# Reading a mixed helical surface with a nanobody

What does a binder face here? The target is a hemerythrin-like domain-containing protein from Archangiaceae, and the site lies on its helices.

Target sequence: MSTPSTPPRYDFYSPIHKGLRRTMSRLLERMGSANFADAAQSSAILGELRVLLEACSHHIKHENTFIHPTIEERLKGASSKTAQEHEGHRKELAELQHQADALQQAPEQARPALAHTLYLSFSRFVGENLAHMAEEEQELMGKLHAHFSDAELMAMEGKILSTIAPDLMMTFMTMMIPAMNRDERAAVLGGMKQAAPPEAFNAVLQVAARPNLDTADWQDLTRKLGVSA

The binder is a nanobody, numbered sequentially along its chain.

Starting binder sequence: QVQLQESGGGLVQAGGSLRVSCAASGRTAGRYIRAWFRQAPGKEREFLAAMRFFGSTEYGDSVRGRFTISRDYAKNSVDLQLDGLRPEDTAVYYCAAVHIFTKDFKPSDVEYWGQGTQVTVSS

The chemical problem is variety in a small space. The target offers positive charge at R26, R30 and R50, negative charge at E48, E54 and D167, and greasy surface at V51, L168, M169, M170 and V207. A binder has to pair with the charges while covering the oily patches. The starting design puts three loops to work: R27, A29, G30 and R31 in CDR1, R52, F53 and F54 in CDR2, and H99 and F101 in CDR3, with framework residue Y73 alongside.

Both the structures and the binding outcomes below are computed from modelled interfaces; none is a laboratory measurement. Each variant is compared with the reference, the best design so far.

## G30D

What is the likely effect of G30D, which gives a CDR1 glycine an acidic side chain? In the reference, the backbone of G30 hydrogen-bonds to the target's T171.

Likely a large loss in predicted binding, so the starting design remains the reference. The model no longer settles on a convincing placement for the binder, leaving no reliable contacts to read for D30. A plausible reason is that this close-fitting spot has little use for an added charged side chain.

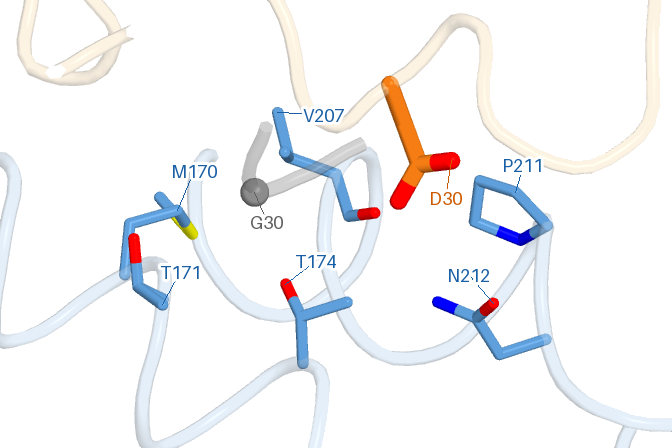
Close-up of G30D, laid onto the earlier design's pose, with the old side chain gray, the new one orange and target residues including M170, T171 and V207 blue. These views use one predicted model apiece and draw its polar contacts as dashes; the text counts only contacts that most of the models share.

## A29L with F53Y

Suppose A29L and F53Y go in together: does binding suffer? A29 is a small CDR1 residue resting against the target's V207. F53, in CDR2, covers D167, M170 and V207, and its backbone hydrogen-bonds to D167.

No, predicted binding roughly holds, and the reference is unchanged. L29 still meets V207, while Y53 keeps M170 and V207 but loses its contacts with D167. F101 gains T171, yet G30 loses its backbone hydrogen bond there. These gains and losses may offset one another, though the pair can't reveal what either change does alone.

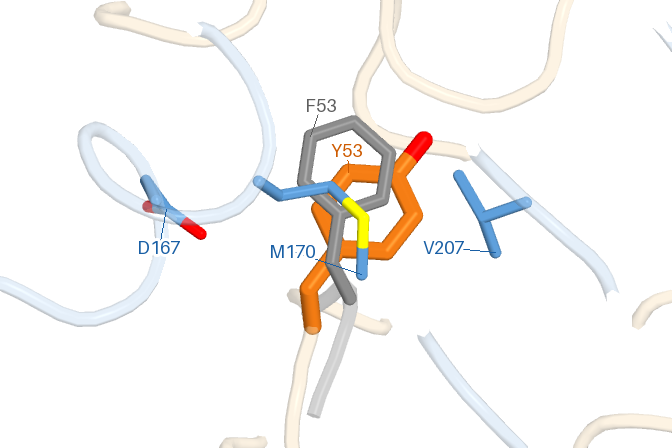
Close-up of F53Y beside target residues D167, M170 and V207.

## T28L

I'm planning to introduce T28L, swapping a polar CDR1 side chain for a greasy one. T28 has no steady contact with the target. What happens to binding?

Predicted binding increases plainly, and T28L joins the reference. L28 has no steady target contact either. Its neighbour R27 now lies against the target's R30 and E48, so the benefit may be indirect, but the contacts don't establish how.

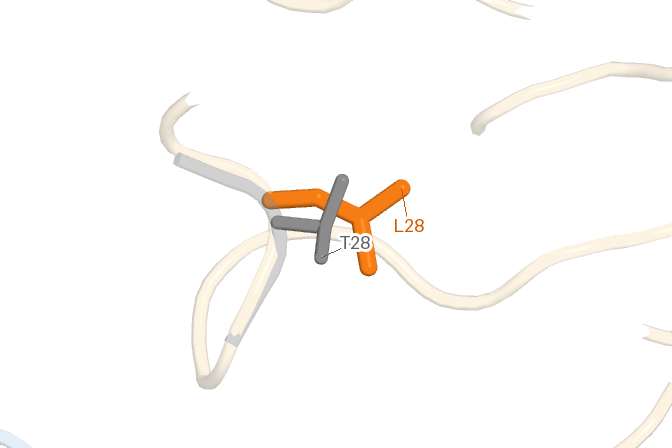
Close-up of T28L, where no target residue is close enough to be drawn.

## R31L with F53Y

Would R31L and F53Y together damage the interface? R31, in CDR1, packs against the target's E48 and V51 and forms a salt bridge with E48. F53 is still the CDR2 phenylalanine over D167, M170 and V207, with its backbone bonded to D167.

No, the pair likely benefits binding by a plain margin, and both changes enter the reference. L31 gives up the salt bridge but still covers E48 and V51. Y53 retains the backbone bond to D167 and its packing on M170 and V207. Leucine may suit the greasy side of V51 without needing a charge partner, especially as R27 still pairs with E48. The credit belongs to the pair, since neither change is tested alone.

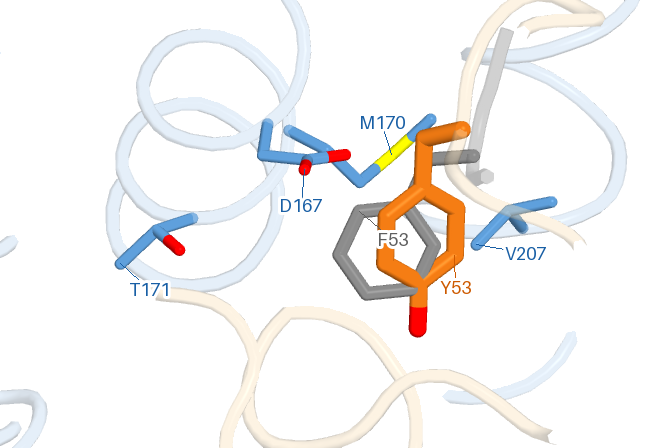
Close-up of F53Y with target residues D167, M170, T171 and V207.

## H99Q

What is the likely effect of H99Q, which replaces a CDR3 ring with a flexible polar chain? In the current reference, H99 packs against the target's V51.

Likely a large loss in binding, by prediction, so H99 stays. Q99 makes only slight contact with R50. Elsewhere, R27 loses its salt bridge with E48, A29 leaves V207, and G30 drops its backbone bond to T171. The inference is that glutamine can't replace the flat surface of histidine's ring.

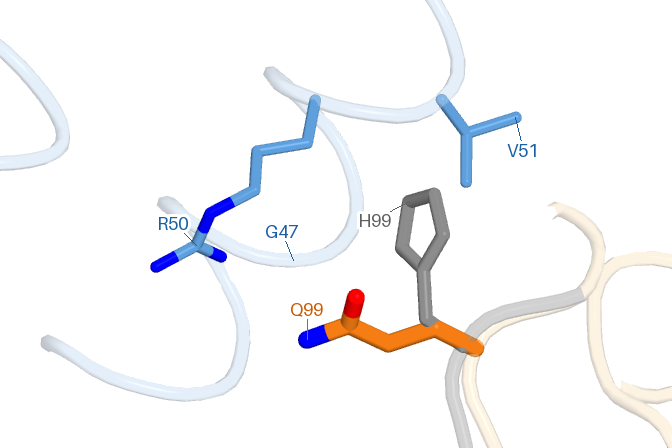
Close-up of H99Q near target residues G47, R50 and V51.

## L31M

I'm planning to introduce L31M, trading one greasy side chain for a longer, more flexible one. L31 covers the target's E48 and V51. What happens to binding?

Predicted binding drops sharply, and L31 is kept. M31 still touches V51 but shifts from E48 towards T174 and M175, while R27 loses its salt bridge with E48. Greasiness alone therefore seems insufficient; leucine's more compact shape may fit better.

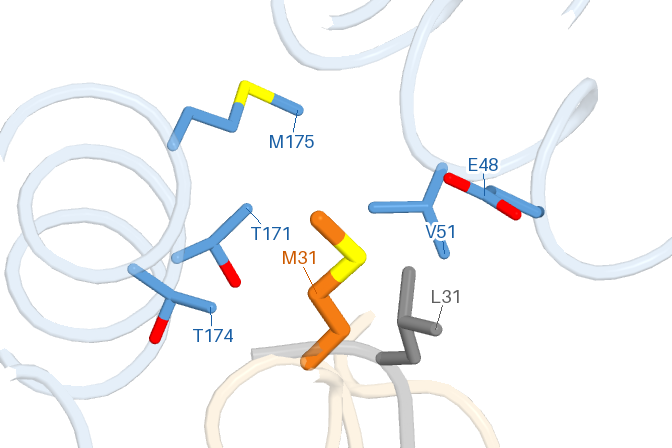
Close-up of L31M with target residues E48, V51, T171, T174 and M175.

## L31F with D104S

Does the interface suffer from L31F combined with D104S? L31 still sits on E48 and V51. D104, an acidic CDR3 residue, has no steady contact with the target.

Yes, binding likely suffers, and the reference stands. F31 touches more of the target, adding T171, T174 and M175 to E48 and V51, while S104 remains out of contact. CDR2 pays elsewhere: R52 no longer packs on D167, Y53 loses its backbone bond to D167, and F54 leaves M169. The larger ring may disturb that neighbouring fit, but D104S came along too, so the blame can't be assigned.

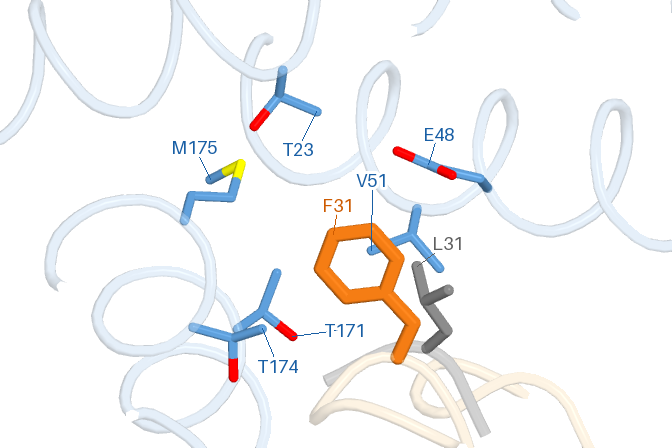
Close-up of L31F among target residues including E48, V51, T171, T174 and M175.

## I100G

What is the likely effect of I100G, which strips a CDR3 residue of its side chain? I100 packs against the target's V51 and D167.

Likely a large loss in predicted binding, so I100 remains. The modelled binder has no dependable placement, and G100 offers no contacts that can be trusted. Losing a greasy side chain that fills space beside V51 is a reasonable explanation.

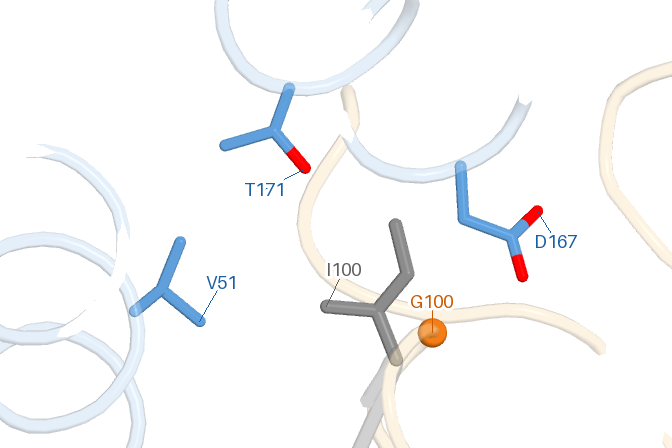
Close-up of I100G with target residues V51, D167 and T171.

## F101L

Now consider F101L, an aromatic ring exchanged for a smaller greasy chain in CDR3. F101 spans the target's V51, E54, L168 and T171. What happens to binding?

Predicted binding falls heavily, and F101 is retained. L101 keeps E54 and L168 and reaches D167, but loses V51 and T171. Leucine is greasy too, so the likely shortfall is the breadth of the aromatic ring.

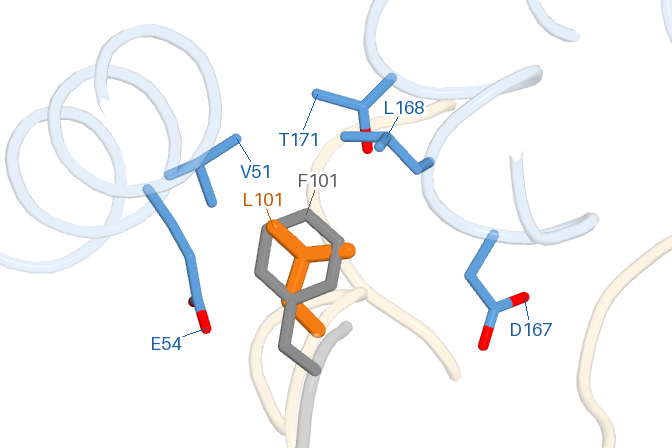
Close-up of F101L near target residues V51, E54, D167, L168 and T171.

## G30L

If an acid at position 30 is one test, would an uncharged, greasy side chain there damage the interface? G30L supplies it, replacing the glycine whose backbone bonds to T171.

Yes, predicted binding suffers badly, and the glycine stays. Again the model finds no trustworthy placement. Because both D30 and L30 fare poorly, charge alone is an unlikely explanation; this position may simply lack room for a sizeable side chain.

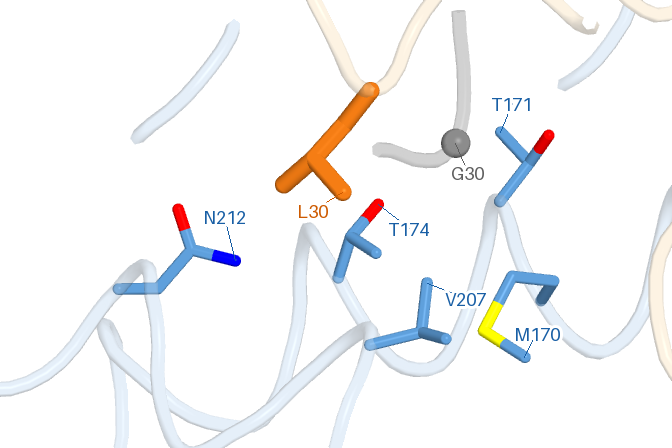
Close-up of G30L, laid onto the earlier design's pose, with target residues M170, T171, T174, V207 and N212.

## S56R

What is the likely effect of S56R, which puts a long, positively charged side chain in CDR2? S56 has no steady contact with the target.

Likely a plain gain in predicted binding, and S56R joins the reference. R56 packs against P166 and forms a salt bridge with D167, the acid already paired with R52. Opposite charges offer a simple likely reason: a previously idle position now contributes to the interface.

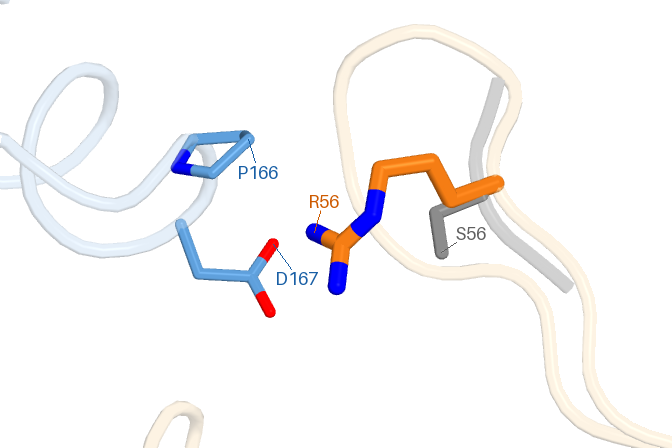
Close-up of S56R with target residues P166 and D167.

## H99Q alongside R56

With R56 in place, does H99Q still damage the interface? H99 now packs on both R50 and V51 of the target.

Yes, predicted binding again falls far below the reference, which keeps H99. Q99 makes only faint contact with G47, R50 and V51. L31 moves from E48 to T171 and T174, G30 loses its backbone bond to T171, and R52 no longer packs on D167. The extra charge in CDR2 doesn't appear to compensate for the missing ring.

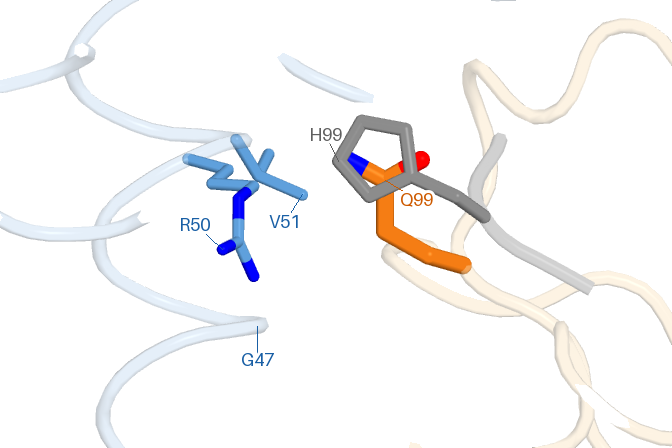
Close-up of H99Q with target residues G47, R50 and V51 in the R56-containing design.

## A29L with I100V

I'm planning to introduce A29L and I100V together. A29 rests on V207, and I100 covers V51 and D167. What happens to binding?

Predicted binding decreases, leaving the reference unchanged. L29 moves to P211, and V100 keeps D167 but not V51. R27 loses its salt bridge with E48, and G30 its backbone bond to T171. Valine's shorter side chain may leave V51 poorly covered, although the pair doesn't isolate that effect.

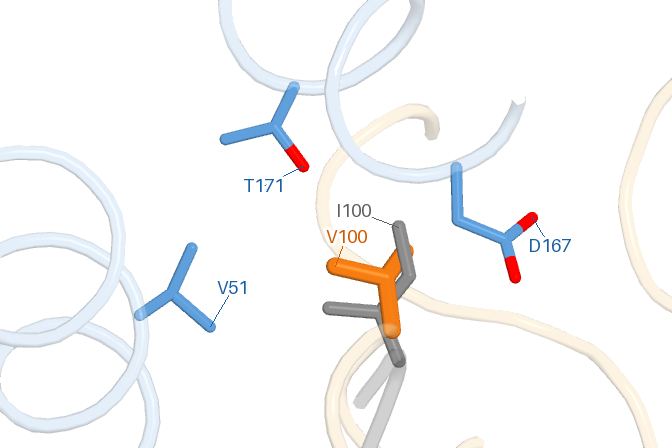
Close-up of I100V beside target residues V51, D167 and T171.

## H99Q with I100V

What is the likely effect of changing both CDR3 neighbours, H99Q and I100V? H99 packs on R50 and V51, while I100 packs on V51 and D167.

Likely a loss in predicted binding, so both original residues stay. Yet the contacts look respectable: the Q99 side chain hydrogen-bonds to the backbone of G47 and packs on R50 and V51, and V100 keeps V51 and D167. These contacts don't explain the loss; a list of touching residues can miss quality of fit.

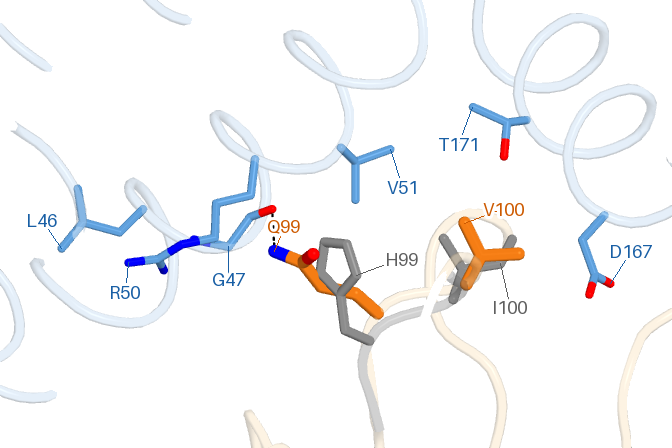
Close-up of H99Q and I100V with target residues including G47, R50, V51 and D167.

## A29L alone

Does A29L by itself damage the interface? It enlarges the small CDR1 residue that sits against V207.

No, predicted binding stays about level, and the reference keeps A29. L29 packs on P211 instead of V207. R27 loses its salt bridge with E48, while the backbone of L28 gains a hydrogen bond to N212. The new contacts may balance the lost ones, so extra bulk here appears tolerable but unrewarded.

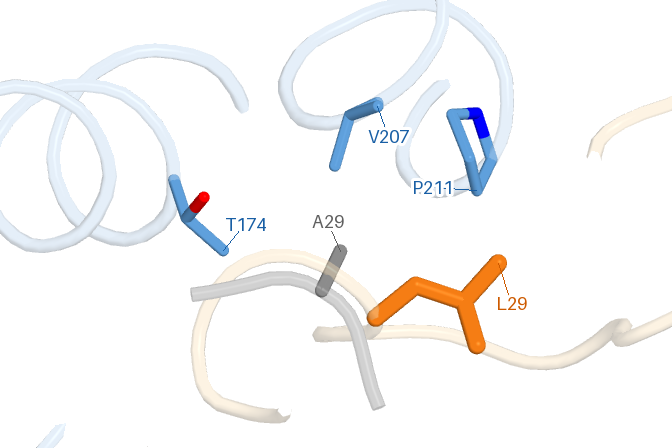
Close-up of A29L with target residues T174, V207 and P211.

## I100V alone

What happens to binding when I100V is the only change? I100 still bridges the target's V51 and D167, and valine is slightly shorter.

Predicted binding decreases greatly, and I100 stays. V100 holds D167 but loses V51; L31 leaves E48, G30 loses its backbone bond to T171, and F54 leaves M169. Isoleucine's extra reach probably matters, though the contacts don't explain why this single change fares worse than either pair containing it.

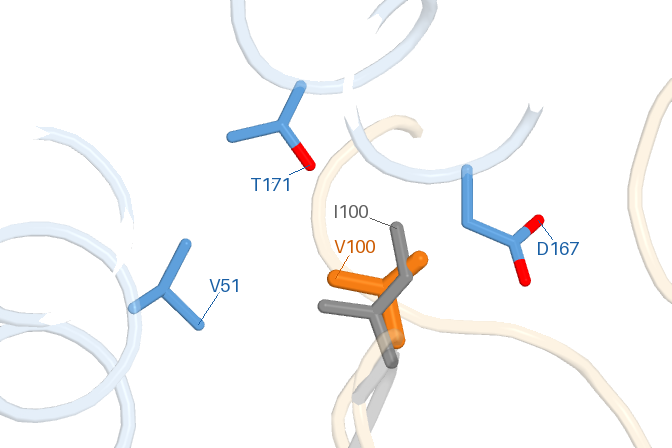
Close-up of I100V with target residues V51, D167 and T171.

## What does this target want from a binder?

The overall best design carries T28L, R31L, F53Y and S56R, and its predicted binding is far better than the start's.

Final binder sequence: QVQLQESGGGLVQAGGSLRVSCAASGRLAGLYIRAWFRQAPGKEREFLAAMRYFGRTEYGDSVRGRFTISRDYAKNSVDLQLDGLRPEDTAVYYCAAVHIFTKDFKPSDVEYWGQGTQVTVSS

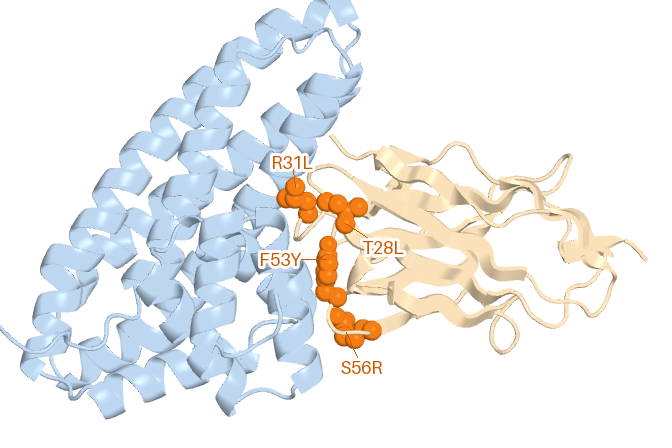
The whole final complex, with the target pale blue, the binder pale orange and the side chains that differ from the start shown as orange spheres.

The predictions favor an interface with greasy contacts at its centre and matched charges around them. In CDR3, they favor histidine at 99, isoleucine at 100 and phenylalanine at 101. Glutamine, a shortened or missing side chain, and leucine, respectively, are best avoided at these positions.

In CDR1, glycine at 30 is favored over either an acid or a bulky greasy residue. Leucine suits position 31 better than methionine, while phenylalanine remains less certain because it was paired with D104S. Leucine at 28 helps without a clear contact-based reason, and position 29 accepts alanine or leucine about equally.

In CDR2, the acid D167 rewards positive charge: R56 adds a salt bridge beside that of R52. Tyrosine at 53 works well alongside L31, but its separate contribution is unknown. F54 covers the greasy patch around M169 and M170, although no variant tests it directly.

The broader lesson is to match both shape and charge. More contacts don't guarantee better predicted binding, and even a small trim at a central position can be costly.